Q: A tryptophan sits on a helix of this target, a NIPSNAP domain-containing protein from the Terrabacteria group. How does a nanobody engage the site around it?

The target is: MRIELTRFRVREGARAKVDEWMAFLNENEDAVRETLEPEEMYVETIFHEVVDNVDYLYWYSVQGESGQSVNHSEHWLDKHHVAFWKECIDDTYPGEDLTPRVHMVPQRVEAAMVPLVCE

The starting nanobody is: EVQLVESGGRLVRTGGSLRLSCAASGFGRIINAAGWFRQAPGKEREVVAAIDLFDGSTWHADSVKGRFTISRDNAKNTVYLQMNSLKPEDTAVYYCAAARGFSLNAEFFKYWGQGTQVTVSS

Co-folded model of the target and the binder:
């Protein structure tokens, strides 16, 4: 199980486009779910913080160890996602990893974090 | 876990050709680019070529333009470096690396392979 949290900086002036990006993801929840299962991505949450007028996006994920995705770049949702990324994420700021210290999940929830099995 | 494993490095003669392979696994949505770096004895590691993992656009250092070509095969999770017209100065350990973002700055390359040795003899 991979637990990751990575901070990215938003380009100056891109807050409105970030809002559009987040709305796009929220409005397309079923399509988002289609991209998550092949990746064994059990949780993906994006947090937004403003510190001293600088916007940051935090990418939190809980992912299976066999979630090897070669095909997410072909999904229509991922193409829009990458376009937003290029407009919004400051490419002069390398993403910063935060160290997970404690991961607390009830057994019944952890047991559900397994690859989707076709009938 | 993001893993990068290089292969294909060997001894070749000047003017020869070689293809390096990098088996990549564990890439998620935030890994945007891959690249090849090299480090010759007594020198600093330098970027050789890079590729955008989503749109396939490429960049090559001036010292290798026209001779080296970076490419990828998404179905096989593999990034390649085709090296033609090899010169003794191309002798180095070649590293595959993966980046968050699309910058060529080494700080953006957070994941690295173990390296594969390329030796070009006169």
């Amino acid at each position: 199980m991979r637990i990751e949290l990575t901070r990215f900086r938003v380009r100056e002036g891109a807050r409105a486009k970030v809002d559009e990006w987040m709305a796009f993801l929220n409005e397309n929840e079923d399509a988002v779910r289609e991209t998550l299962e092949p990746e064994e991505m059990y949780v993906e949450t994006i947090f937004h913080e403003v510190v001293d007028n600088v916007d940051y996006l935090y990418w939190y994920s809980v992912q299976g160890e066999s979630g090897q995705s070669v095909n997410h770049s072909e999904h229509w949702l991922d193409k829009h996602h990458v376009a937003f990324w290029k407009e919004c994420i400051d490419d002069t700021y390398p993403g910063e990893d935060l160290t997970p210290r404690v991961h607390m999940v009830p057994q019944r929830v952890e047991a559900a974090m397994v690859p989707l099995v076709c009938e | 876990e993001v893993q990068l494993v290089e292969s294909g490095g060997r001894l070749v003669r000047t003017g020869g050709s070689l293809r390096l392979s990098c088996a990549a696994s564990g890439f998620g949505r935030i890994i945007n680019a891959a690249g090849w770096f090299r480090q010759a004895p007594g020198k600093e590691r330098e970027v050789v070529a890079a590729i955008d993992l989503f749109d396939g656009s490429t960049w090559h250092a001036d010292s290798v333009k026209g001779r080296f070509t970076i490419s990828r095969d998404n179905a096989k999770n593999t990034v390649y470096l085709q090296m033609n017209s090899l010169k003794p100065e191309d002798t180095a350990v070649y590293y595959c690396a993966a980046a968050r973002g699309f910058s060529l700055n080494a700080e953006f390359f957070k994941y690295w392979g173990q390296g594969t040795q390329v030796t070009v003899s006169s």

A: That is the target's Trp85, touched by binder Ile30 in the CDR1 loop and Phe102 in CDR3, numbering each chain sequentially. All structures and outcomes here are computed, not measured, with each effect resting on how a structure prediction model rates the interface.

Q: In CDR3, binder Arg100 lies against target Thr6 and Phe8 and forms a salt bridge with Asp97. What does R100P do?

A: Predicted affinity decreases, so the starting design remains the parent, the best design so far. The variant cannot be placed reliably, but proline presumably suffers from having neither arginine's charge nor its reach.

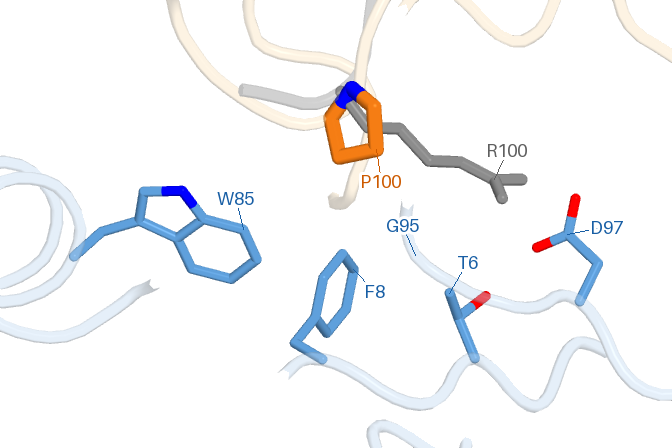
R100P near target Thr6, Phe8 and Asp97, with the old side chain gray, the new one orange and target residues blue. Each close-up shows one of several predicted models, with close polar atoms joined by dashes; the description keeps to bonds found in a majority of the models.

Q: Binder Arg29, in CDR1, pairs with target Glu39, Glu44 and Asp78, hydrogen-bonds to Thr35 and touches His81. What about R29N?

A: The edit decreases predicted affinity and is dropped. No dependable pose emerges, though a short, neutral asparagine seems unlikely to satisfy that acidic cluster.

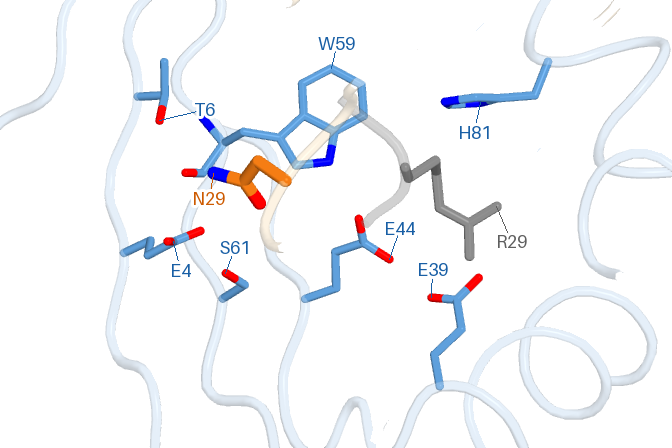
R29N laid onto the parent's pose, near target Glu39, Glu44 and His81.

Q: Back at the binder arginine facing target Thr6, Phe8 and Asp97, how does R100K fare?

A: Predicted affinity increases, making this the parent. Lys100 keeps those contacts and adds a salt bridge to target Glu4 and a hydrogen bond to Thr6. Its compact charged tip may fit better between the acids. Binder Phe27 also meets target Ser69.

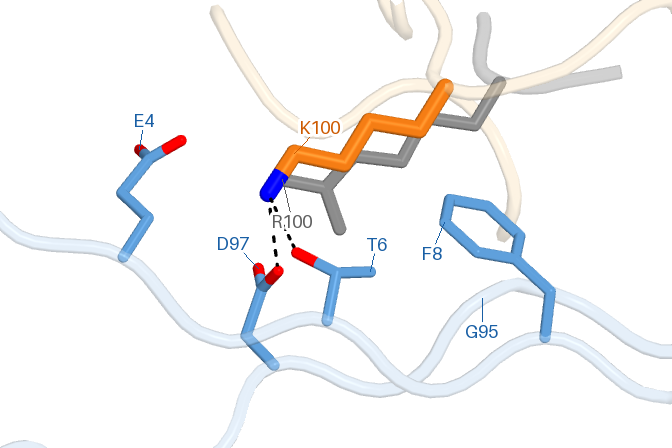
R100K among target Glu4, Thr6, Phe8 and Asp97.

Q: The backbone of binder Gly26, in CDR1, hydrogen-bonds to target Arg2 and Gly67. What follows from G26A?

A: Predicted affinity is essentially unchanged, and the parent keeps glycine. Alanine rests against target Gly67 without those bonds, while binder Phe54 replaces Phe102 against target Trp85. The gains and losses may roughly cancel.

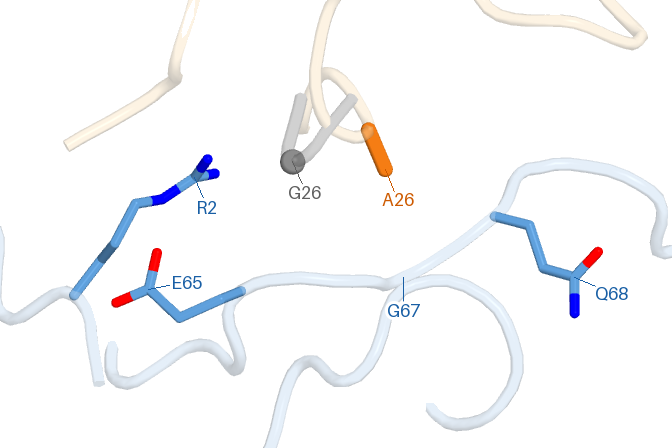
G26A beside target Arg2, Glu65, Gly67 and Gln68.

Q: Binder Ala106, in CDR3, has no consistent contact with the target. And A106P?

A: It increases predicted affinity and is carried forward. Proline makes no lasting contact either, so direct interactions don't explain the gain. It might stiffen the loop. Elsewhere, binder Arg29 gains packing against target Glu39 and Met41, while binder Lys100 loses its bridge to target Glu4.

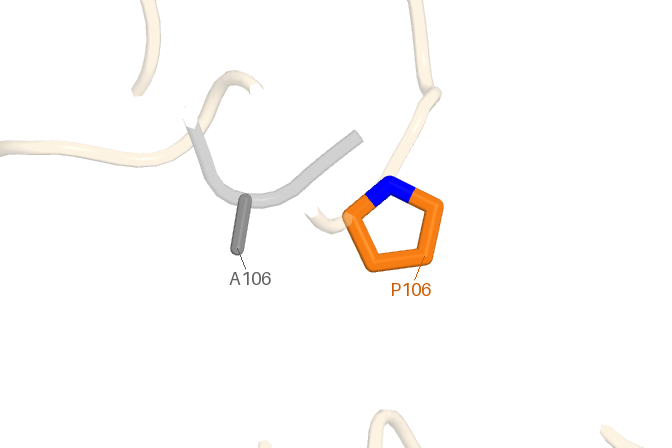
A106P, with no target residue close enough to draw.

Q: Binder Gly28, in CDR1, shares a backbone hydrogen bond with target Val70. What happens with G28T?

A: Predicted affinity increases, and this variant becomes the parent. Thr28 sits against target Arg2 and Glu4 and hydrogen-bonds to the latter. The neighbouring binder backbone gains bonds to target Gln63, Ser69 and Val70. A small hydroxyl-bearing side chain probably suits this charged strand surface and helps settle the loop.

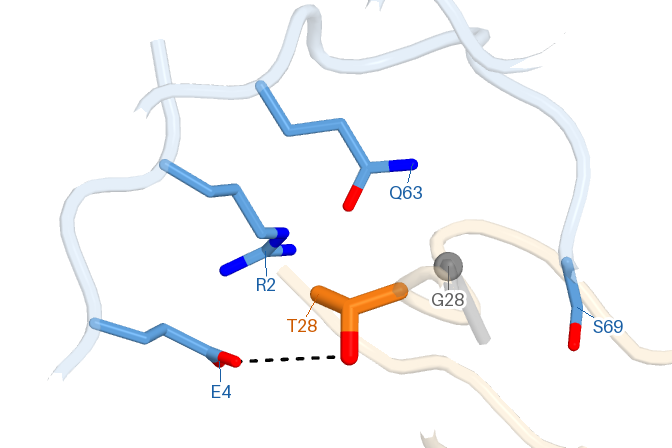
G28T with target Arg2, Glu4, Gln63 and Ser69.

Q: Binder Leu53 in CDR2 contacts target Asn71, and binder Tyr111 in CDR3 grazes target Asp97. How do L53Q and Y111K do together?

A: Predicted affinity decreases sharply, and neither is kept. Gln53 still meets target Asn71, whereas Lys111 finds no steady partner. CDR1 also loses hydrogen bonds to target Glu4, Ser69 and Val70, which may contribute, but the edits' effects cannot be separated.

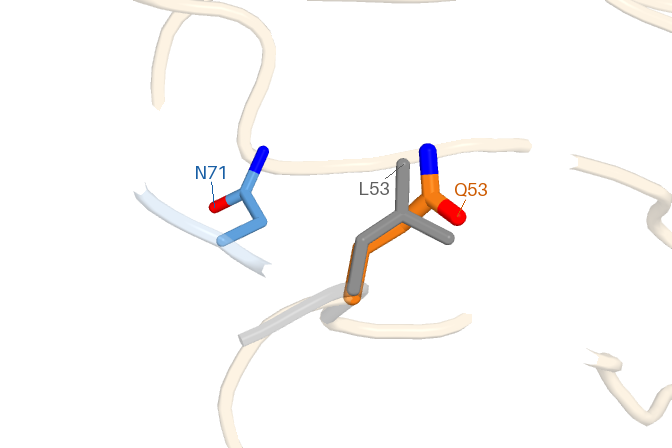
L53Q next to target Asn71.

Q: In the current parent, Lys100 bridges target Glu4 and Asp97 and hydrogen-bonds to Thr6. What comes of K100H?

A: A decrease in predicted affinity, so lysine stays. Histidine touches target Thr6, Phe8 and Gly95 and hydrogen-bonds to Asp97, but the salt bridges are gone. Being shorter and mostly uncharged, it likely complements the acids less well.

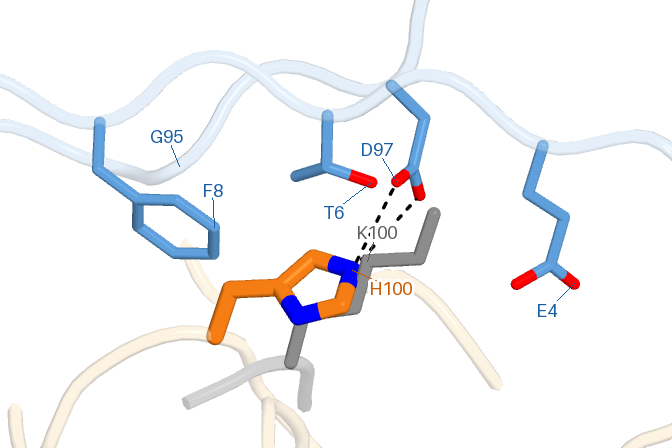
K100H near target Glu4, Thr6, Phe8, Gly95 and Asp97.

Q: Binder Thr28 contacts target Arg2 and Glu4, while Phe108 in CDR3 lies along the target's loop from Asp91 to Pro94. What about T28Q with F108Y?

A: The pair greatly decreases predicted affinity and is set aside. Gln28 retains the hydrogen bond to target Glu4 and reaches Gln63, and Tyr108 adds bonds to the backbone of target Thr92 and Tyr93. However, CDR1 loses backbone bonds to target Gln63, Ser69 and Val70. Local gains may come at the expense of overall fit, and either edit could be responsible.

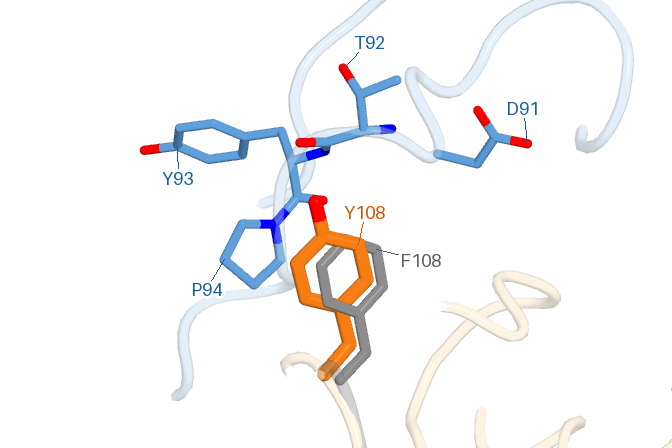
F108Y along target Asp91, Thr92, Tyr93 and Pro94.

Q: In CDR1, binder Ile30 touches target Thr6, Phe8, Trp59 and Trp85, and binder Asn32 hydrogen-bonds to target Ser69 and Asn71. What do I30T and N32Y bring?

A: Predicted affinity increases, and both pass into the parent. Thr30 stays against target Phe8, Trp59 and Trp85, while Tyr32 covers target Val70, Val82 and Trp85. The backbones of binder Ile31 and Phe54 now bond to target Asn71. An aromatic ring over a nonpolar patch is a plausible benefit, but neither edit can be credited alone.

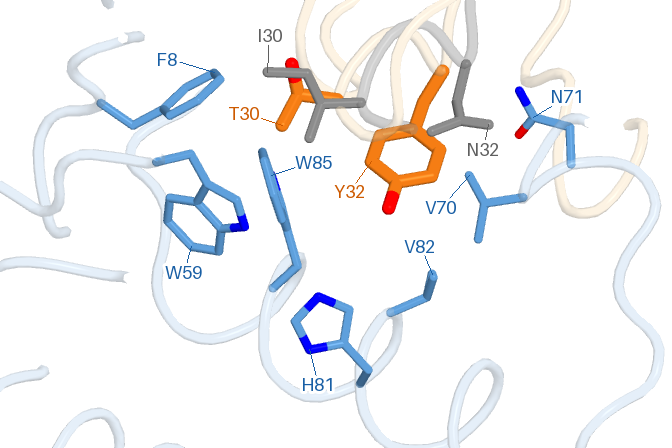
I30T and N32Y among target Phe8, Trp59, Val70, Val82 and Trp85.

Q: With binder Thr30 against those aromatic rings and Ile31's backbone bonded to target Asn71, what is the effect of T30I plus I31Y?

A: Predicted affinity decreases steeply, leaving the parent as it is. Ile30 touches the same rings, Tyr31 only brushes target Asn71, and binder Thr28 loses target Glu4. Added bulk may displace CDR1, though this doesn't show which edit is at fault.

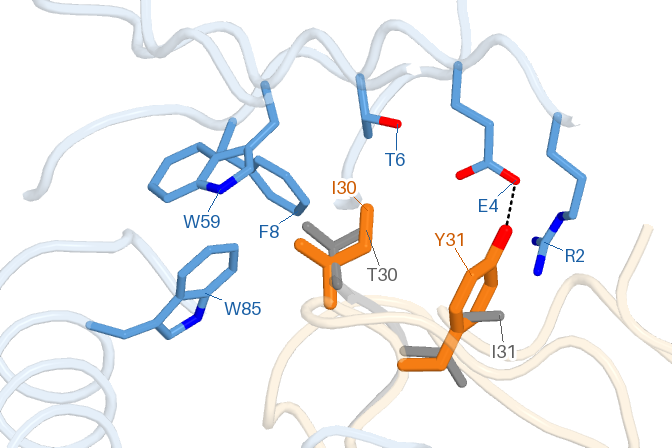
T30I and I31Y near target Glu4, Phe8, Trp59 and Trp85.

Q: Binder Phe108 now rests on target Thr92, Tyr93 and Pro94. How does F108W compare?

A: There is a large decrease in predicted affinity, so phenylalanine is retained. Tryptophan meets the same residues, and the contacts offer no explanation. Perhaps the larger ring is harder to accommodate.

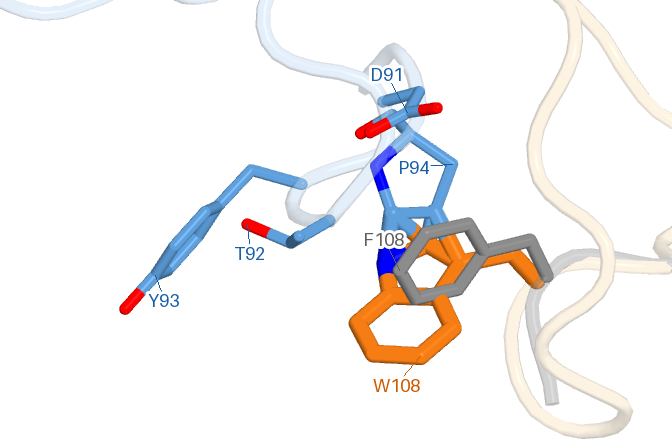
F108W beside target Asp91, Thr92, Tyr93 and Pro94.

Q: Binder Phe102, in CDR3, leans on target Val82, Trp85 and Lys86. What does F102E do?

A: It decreases predicted affinity substantially and is discarded. The pose is too uncertain to read. Although glutamate could in principle pair with target Lys86, it probably cannot replace a ring covering the helix's nonpolar face.

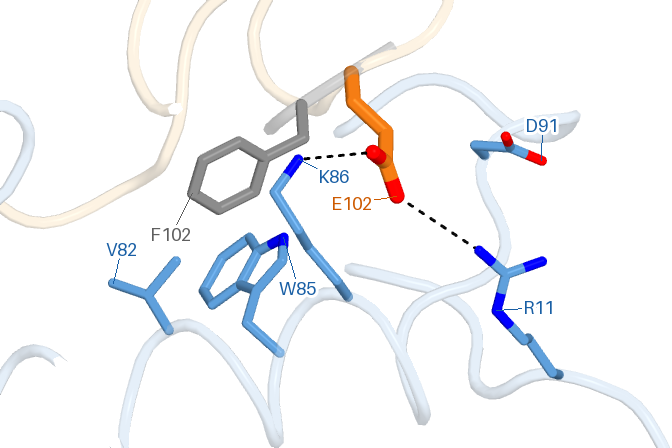
F102E near target Val82, Trp85 and Lys86.

Q: And T28W, where the binder's threonine touches target Arg2 and hydrogen-bonds to Glu4?

A: Predicted affinity decreases, and the parent stands. Tryptophan has no stable target contact, binder Gly26 loses its bond to target Arg2, and binder Arg29 loses its bridge to target Asp78. The ring is probably too large for the space threonine occupies.

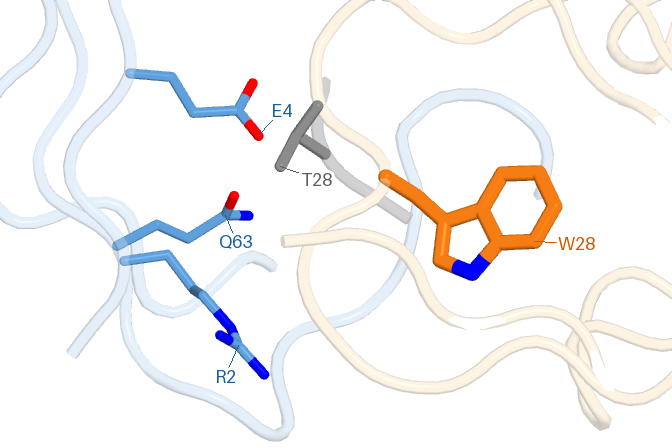
T28W with target Arg2, Glu4 and Gln63.

Q: Binder Gly101, in CDR3, makes only glancing contact with target Phe8 and Trp85. What about G101Q?

A: Predicted affinity decreases markedly, so glycine remains. Glutamine hydrogen-bonds to the backbone of target Asp90 and Gly95, but binder Thr28 loses target Glu4, and binder Phe54 leaves target Asp78. Making room for the side chain may shift the nanobody.

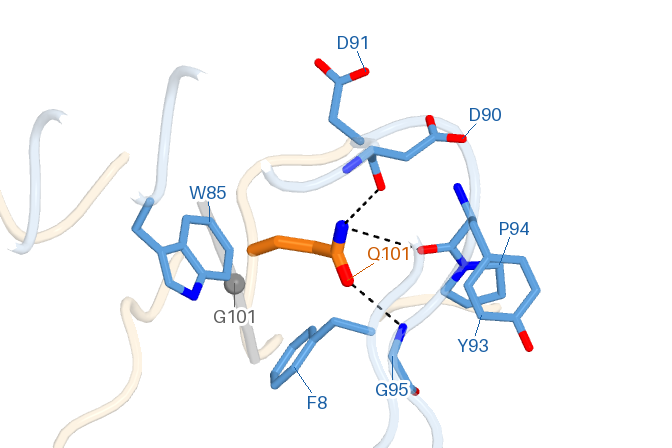
G101Q among target Phe8, Trp85, Asp90 and Gly95.

Q: Which design is best overall?

A: The one carrying R100K, A106P, G28T, I30T and N32Y. Its predicted affinity increases greatly over the start, though confidence in its modelled interface is only moderate.

Its sequence is: EVQLVESGGRLVRTGGSLRLSCAASGFTRTIYAAGWFRQAPGKEREVVAAIDLFDGSTWHADSVKGRFTISRDNAKNTVYLQMNSLKPEDTAVYYCAAAKGFSLNPEFFKYWGQGTQVTVSS

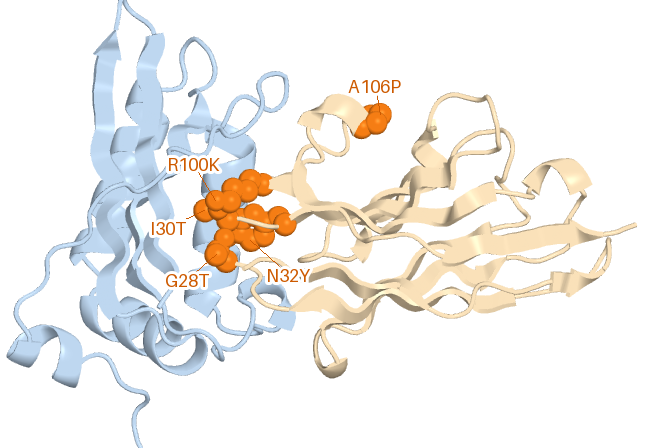
The whole final complex, target pale blue and binder pale orange, with side chains that differ from the start as orange spheres.

Q: What does this target want from a binder?

A: The predictions favor positive charges at its acidic patches: binder Arg29 for target Glu39, Glu44 and Asp78, and binder Lys100 for target Glu4 and Asp97. They also favor phenylalanine at binder position 102, against the target helix bearing Trp85, and at 108, along the target loop around Pro94.

In CDR1, they prefer a small, polar Thr28 beside target Glu4, and the combination of Thr30 and Tyr32 around target Trp85. In CDR3, Pro106 helps without steady contact, possibly by shaping the loop.

They argue against removing those positive charges, putting an acid at binder position 102, or adding bulk in the form of tryptophan at 28 or 108 or glutamine at 101. A new hydrogen bond is no guarantee of higher predicted affinity, especially when CDR1 loses contacts in exchange.